# Substitutions in a nanobody designed against a bacterial magnesium transporter

The target was a bacterial magnesium transporter, possibly a single domain of it.

Target sequence: MEYDIRQLVQREPAELAAFLNELINRDFGGLIRLLYRLDISETKLRSILADLPQEDAGVLIASLILEREAQKQKSREEFKQSGEIPEDERW

Starting nanobody, numbered sequentially along the chain: QLQLVESGGGLVQAGGSLRLSCTASGSASAMGWFRQGPGKEREFVAVIAVISQTEYYVDSVKGRFTISRDNAKNTLYLQMNSLKSEDTAVYYCAAWDDDIDPNIYWGKGTRVTVSS

The predicted pose of the binder on its target:
Amino acid sequence: MEYDIRQLVQREPAELAAFLNELINRDFGGLIRLLYRLDISETKLRSILADLPQEDAGVLIASLILEREAQKQKSREEFKQSGEIPEDERW
Amino acid sequence: QLQLVESGGGLVQAGGSLRLSCTASGSASAMGWFRQGPGKEREFVAVIAVISQTEYYVDSVKGRFTISRDNAKNTLYLQMNSLKSEDTAVYYCAAWDDDIDPNIYWGKGTRVTVSS
Repeated sequence: MEYDIRQLVQREPAELAAFLNELINRDFGGLIRLLYRLDISETKLRSILADLPQEDAGVLIASLILEREAQKQKSREEFKQSGEIPEDERW
Repeated sequence: QLQLVESGGGLVQAGGSLRLSCTASGSASAMGWFRQGPGKEREFVAVIAVISQTEYYVDSVKGRFTISRDNAKNTLYLQMNSLKSEDTAVYYCAAWDDDIDPNIYWGKGTRVTVSS
């Protein structure tokens, strides 16, 4: 199943973490594909699951998703600001 | 490769406070505190992520514990207030990154004992 990253990152952080914990059991392949779209490797996911109880893995996975999306948003805003037309053209 | 050193643990009376510190040898995308109580598995306590400015807490510590980070010193803190006997554990600092390394880095832990 394919998940909408934009809707996921708008959830409360704790709600996102709980959803990801459920996804580990219910649709692990969908989770791998979601993380892949964010350039987060399956190896990273498996390392998290090897080191932590599953109930706690969702918090780390959520932190990776939110941090990666925040990085991408920051880069997009910096690009827009550097290319913005000066205010004096709004006559 | 990332080195993490915890400090600040000790013996404290119930209702008391402690502040844990964790100094990292470098930066990471996120850092957090985990704990392992007697006869229990390691469990999540609190996490802080840098760019998103997101803090996560396990429900049992919300309103009592505060995670924070001093970026200039690469130091993570956990302020623990209103301590309870169930907070007794070895507290571990952890750090992870999304880009560089698949591993989660762990400190050696600092012991916190809350007496009744």

All structures and binding effects described here came from computation rather than measurement.

1. Owing to W96N, the complex was predicted to weaken. The binder's Trp96 had rested against target Leu60 and Leu64 and hydrogen-bonded to Ser63, whereas Asn96 could not be placed reliably. A small polar amide was probably a poor partner for two leucines. The starting design remained the parent, the best design so far.

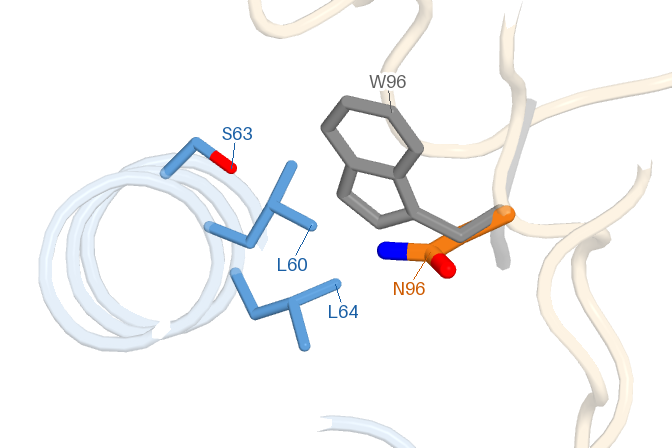
W96N beside target Leu60, Ser63 and Leu64, with the old side chain in gray, the new one in orange and target residues in blue. Throughout, dashed lines are the polar contacts of just the one model drawn; only those that persist from model to model count as bonds in the text.

2. The Y56L variant was expected to bind more avidly than the parent. Tyrosine had touched target Pro13, Val59, Ala62 and Ser63; leucine kept the first two, gave up the others and reached Ala14. A compact aliphatic group may have fitted this nonpolar patch better than a phenol ring. Y56L was carried forward.

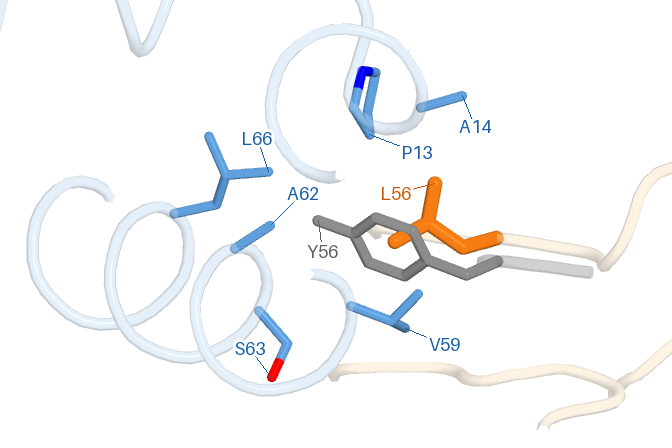
Y56L with target Pro13, Ala14, Val59, Ala62 and Ser63.

3. The S52N variant showed reduced binding in the model. Asparagine kept the backbone hydrogen bond to target Glu67 and the contact with Leu66, but lost serine's packing and second hydrogen bond with Glu67. A new contact with target Ala70 and a backbone hydrogen bond from binder Asn103 to target Lys44 did not compensate. The amide may have been too bulky here.

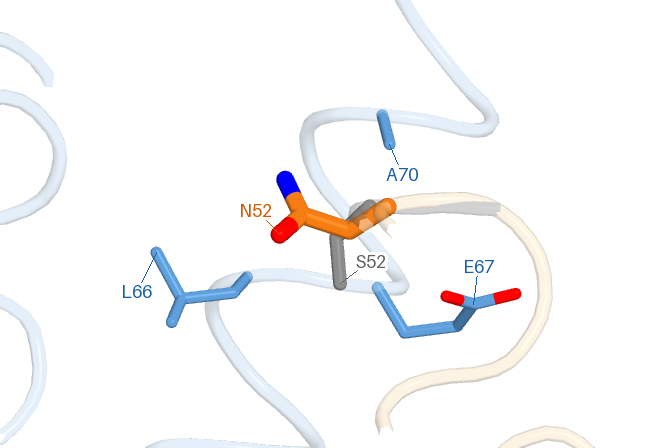
S52N with target Leu66, Glu67 and Ala70.

4. In the I104K variant, predicted recognition of the target was far poorer. Isoleucine had lain against target Ile48, Asp51 and Leu60, while the lysine's position was uncertain. Despite the nearby aspartate, placing a charge beside two hydrophobic side chains was probably costly.

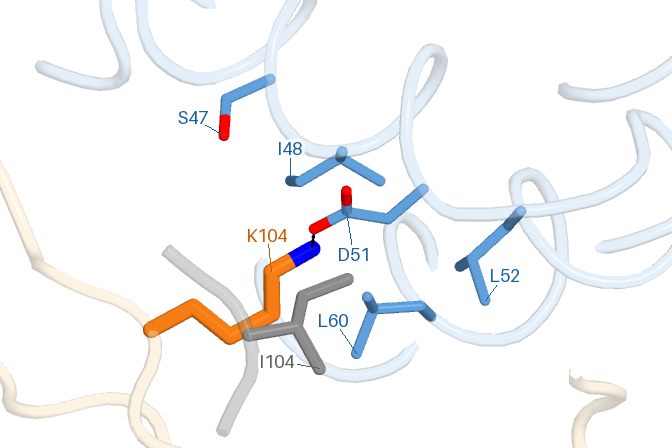
I104K with target Ile48, Asp51, Leu52 and Leu60.

5. With S52A, the modelled complex strengthened. Alanine retained the contact with target Leu66 and the backbone hydrogen bond to Glu67. Like asparagine, it lost serine's other Glu67 contacts, suggesting that small size mattered more than the hydroxyl. Elsewhere, binder Trp96 gained a hydrogen bond to the backbone of target Leu60, and binder Pro102 and Asn103 gained backbone hydrogen bonds to target Lys44, although binder Ile104 left Leu60. S52A joined the parent.

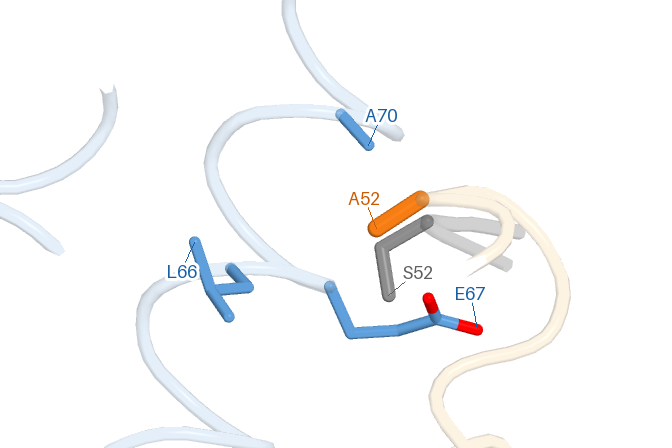
S52A with target Leu66, Glu67 and Ala70.

6. The W96I variant was predicted to bind more tightly than the parent. Isoleucine gave up the hydrogen bonds to target Leu60 and Ser63, but still packed against Leu60 and Leu64 and added Lys44 and Ile48. Among several nearby shifts, binder Ile104 regained target Leu60 as binder Phe34 lost it. Together with W96N, this suggested that the site depended on hydrophobic fit more than on hydrogen bonding. W96I was kept.

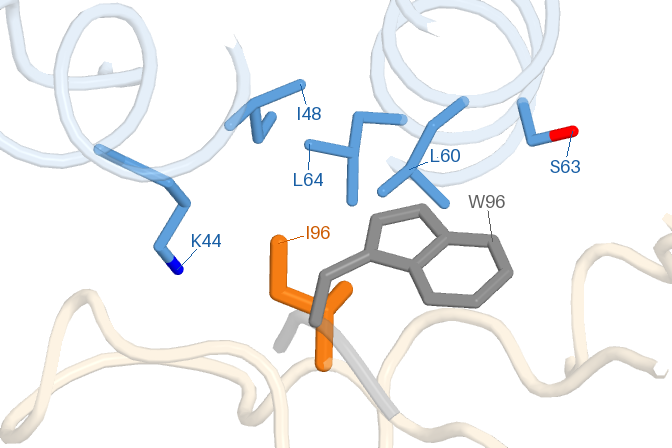
W96I with target Lys44, Ile48, Leu60, Ser63 and Leu64.

7. The I51L variant showed greatly reduced binding in the prediction. Leucine preserved the backbone hydrogen bond to target Glu67 and the packing against Glu67 and Gln71, but lost Ala70, and binder Ile104 lost contact with target Leu52. These modest changes did not explain so large an effect.

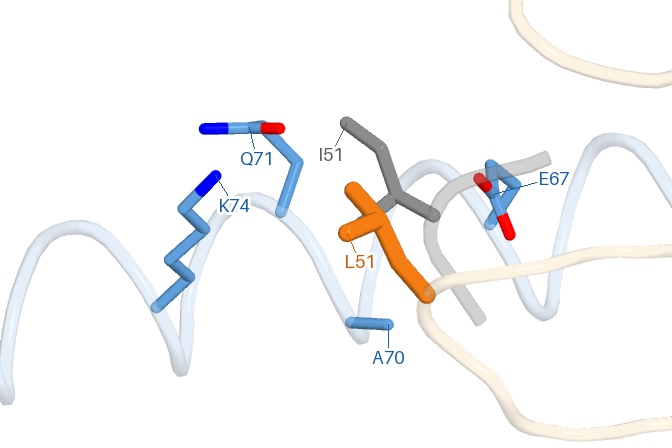
I51L with target Glu67, Ala70, Gln71 and Lys74.

8. In the D98L variant, computed recognition of the target was better. Aspartate had only grazed target Lys44 and Gln71, whereas leucine settled against Ile40, Leu64, Glu67 and Arg68, probably using the nonpolar stems of the two charged residues. Binder Asp99 also formed a salt bridge with target Arg68, and binder Phe34 reached target Asp56. These gains apparently outweighed the loss of binder Ile51's contact with target Gln71 and of binder Trp106's hydrogen bond to target Asp51. D98L was carried forward.

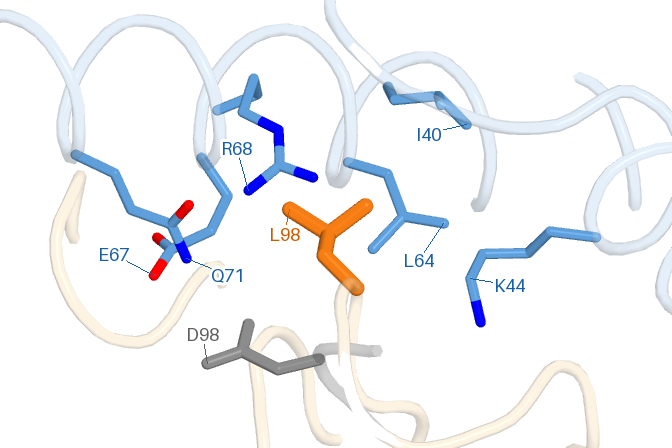
D98L with target Ile40, Lys44, Leu64, Glu67 and Arg68.

9. When I51L was repeated on the new parent, the complex was predicted to hold about as well as before. Leucine kept the backbone hydrogen bond to target Glu67 and the contacts with Ala70 and Lys74, and traded packing against Glu67 for Gln71. Binder Ala52 lost target Leu66. The contrast with trial 7 suggested that the cost of a substitution could depend on its background, here altered only by D98L. The parent kept Ile51.

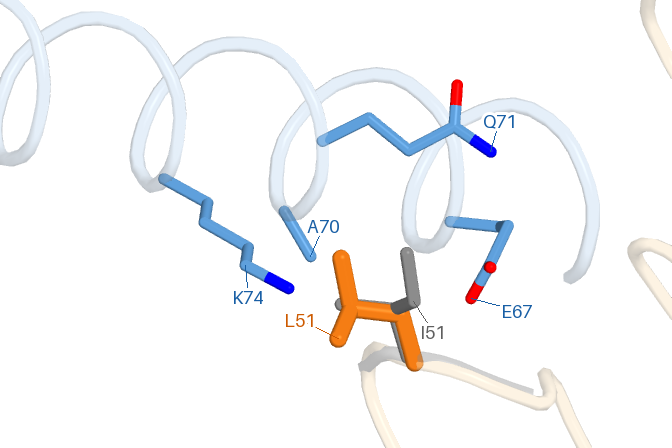
I51L with target Glu67, Ala70, Gln71 and Lys74.

10. The I51V variant was expected to bind about as well as the parent, which was retained. Valine packed against target Glu67 and Ala70 and exchanged Lys74 for Gln71, while binder Ala52 again lost target Leu66. The backbone hydrogen bond to Glu67 persisted, and isoleucine's extra carbon seemed dispensable in this background.

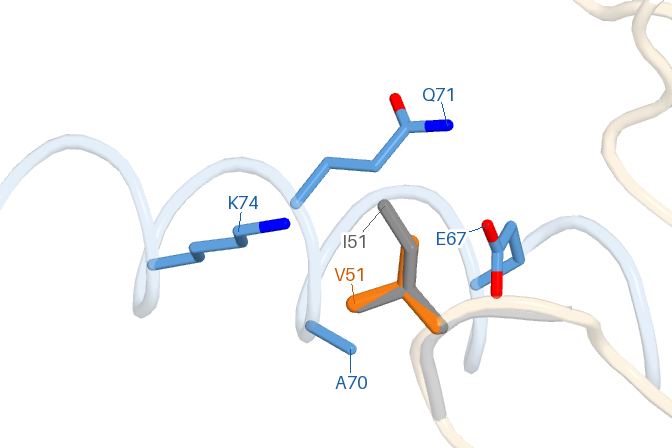
I51V with target Glu67, Ala70, Gln71 and Lys74.

11. The P102S variant showed essentially unchanged binding in the model and was not adopted. Serine reproduced proline's contacts with target Thr43 and Lys44 and its backbone hydrogen bond to Ser47, so the ring appeared unnecessary for these interactions.

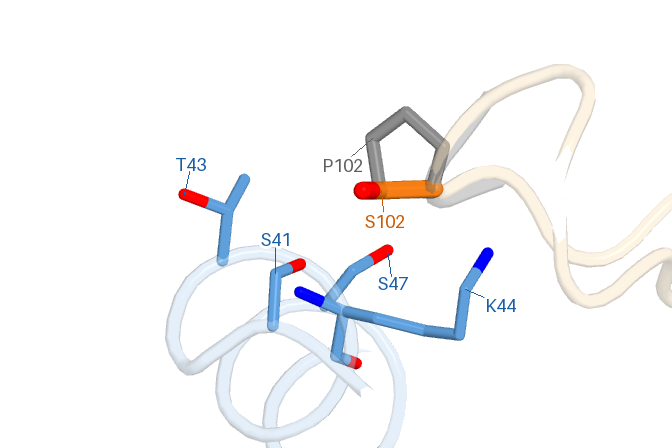
P102S with target Thr43, Lys44 and Ser47.

12. In the P102L variant, predicted recognition was intact. Leucine made the same contacts as proline, although binder Ile96, Leu98 and Ile104 lost target Lys44, Glu67 and Ile48, respectively. Similar results with three dissimilar residues suggested that position 102 contributed mainly through its backbone. Proline stayed.

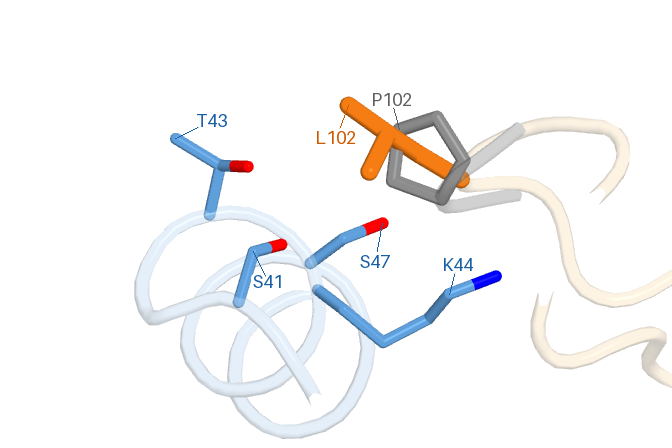
P102L with target Thr43, Lys44 and Ser47.

13. After V47I, the modelled complex remained about as stable as before. The longer side chain kept valine's contact with target Ser63 and added Leu60, while binder Phe34 lost target Asp56. The gain and loss may have offset each other, and the parent kept Val47.

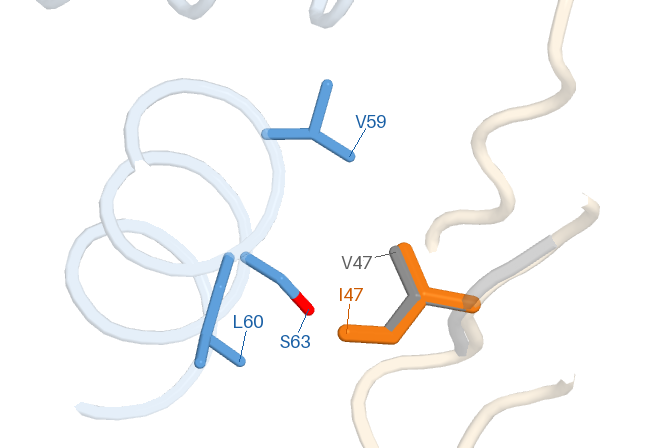
V47I with target Val59, Leu60 and Ser63.

14. The A30Y variant was expected to bind far less avidly than the parent. Alanine had merely brushed target Leu60, Ser63 and Leu64, and tyrosine packed against both leucines. However, binder Val47, Leu56 and Leu98 lost target Ser63, Ala14 and Ile40, respectively. The large ring may have shifted the binder's seating, at a cost not repaid by new backbone hydrogen bonds to target Arg68 and Lys44 or a contact with Gln71.

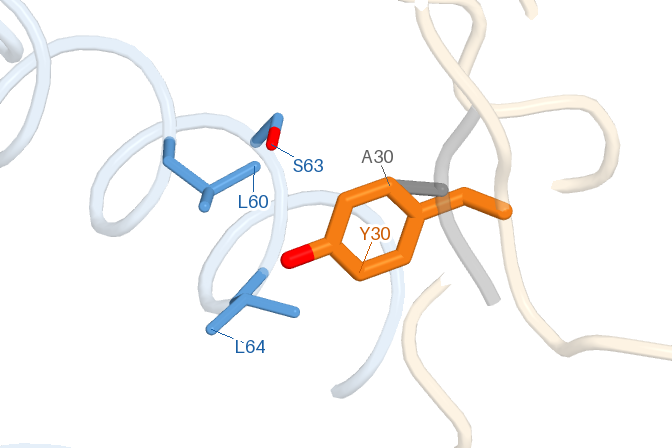
A30Y with target Leu60, Ser63 and Leu64.

15. The L98I variant showed little change in computed binding. Isoleucine held target Leu64, Glu67 and Arg68 but no longer reached Ile40, and binder Phe34, Pro102 and Ile104 each lost a contact. Covering the three shared target residues with an aliphatic group appeared sufficient. Leu98 was retained.

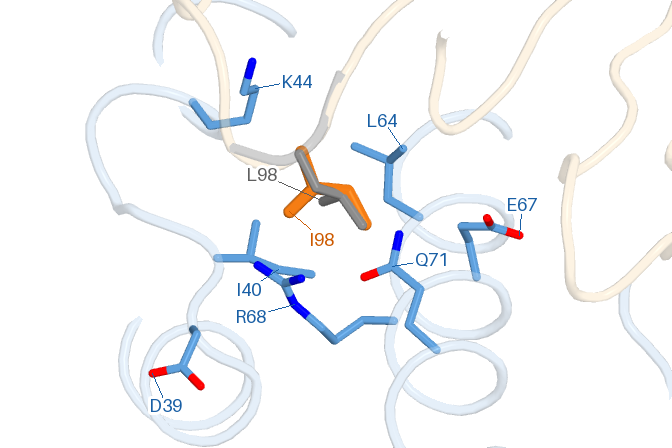
L98I with target Ile40, Leu64, Glu67 and Arg68.

16. In the S29R variant, predicted recognition was much poorer. Serine had lain at the fringe of target Leu64, Glu67 and Gln71, and arginine only skimmed the last two, forming no salt bridge. Binder Phe34, Leu98 and Ile104 lost target Asp56, Ile40 and Leu60, respectively, while contacts appeared with target Gln71 and Arg68. The long, charged side chain may have disturbed the surrounding packing while adding little of its own.

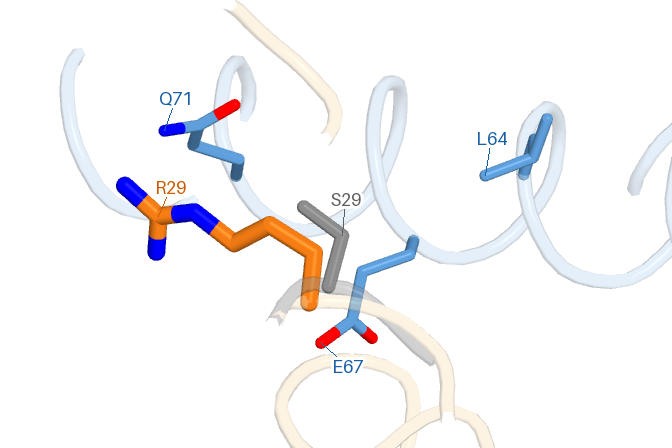
S29R with target Leu64, Glu67 and Gln71.

17. With I48R in the binder, the complex was predicted to stay much as before. Both isoleucine and arginine made only marginal contact with target Ser63, which probably explained why so different a side chain mattered so little. The substitution was not kept.

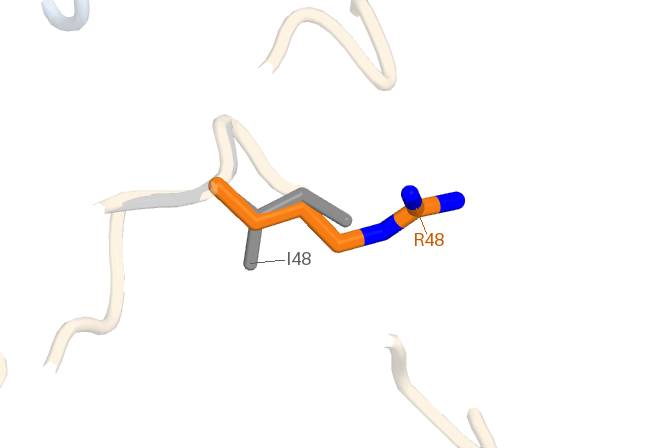
I48R in the binder, with no target residue close enough to be drawn.

The best design overall was the parent established in trial 8. It combined S52A, Y56L, W96I and D98L, had a confidently modelled interface, and was predicted to bind far better than the starting nanobody.

Final sequence: QLQLVESGGGLVQAGGSLRLSCTASGSASAMGWFRQGPGKEREFVAVIAVIAQTELYVDSVKGRFTISRDNAKNTLYLQMNSLKSEDTAVYYCAAIDLDIDPNIYWGKGTRVTVSS

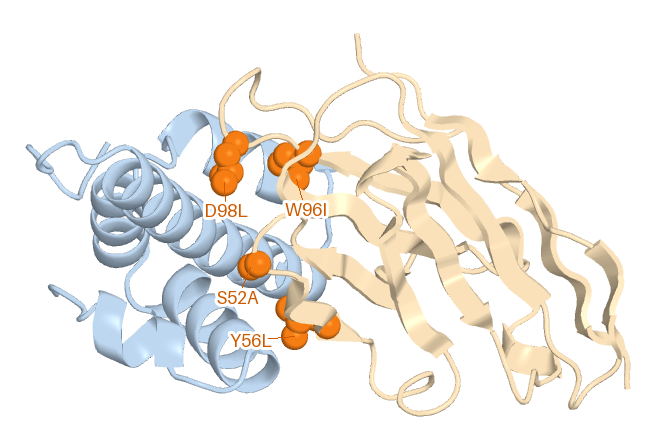
The final complex, with the target in pale blue, the binder in pale orange and side chains that differ from the start as orange spheres.

For this largely helical site, the predictions favored medium-sized aliphatic side chains at the main packing positions. Binder Ile96 and Ile104 shared target Ile48 and Leu60, leucine or isoleucine at binder position 98 covered target Leu64, Glu67 and Arg68, and binder Leu56 met target Pro13, Ala14 and Val59. Binder Phe34, Phe44 and Trp106 added aromatic packing around target Leu52, Asp56 and Val59, and binder Asp99 paired with target Arg68, although these four positions were never varied.

Backbone hydrogen bonds tied binder positions 50 to 52 to target Glu67, and positions 97, 101 and 102 to target Lys44 or Ser47. Here the predictions favored alanine at 52, with isoleucine the safest choice at 51, and tolerated the alternatives tried at binder positions 47, 48 and 102. They disfavored asparagine at 52 or 96, lysine at 104, and bulky replacements for the small residues at 29 and 30.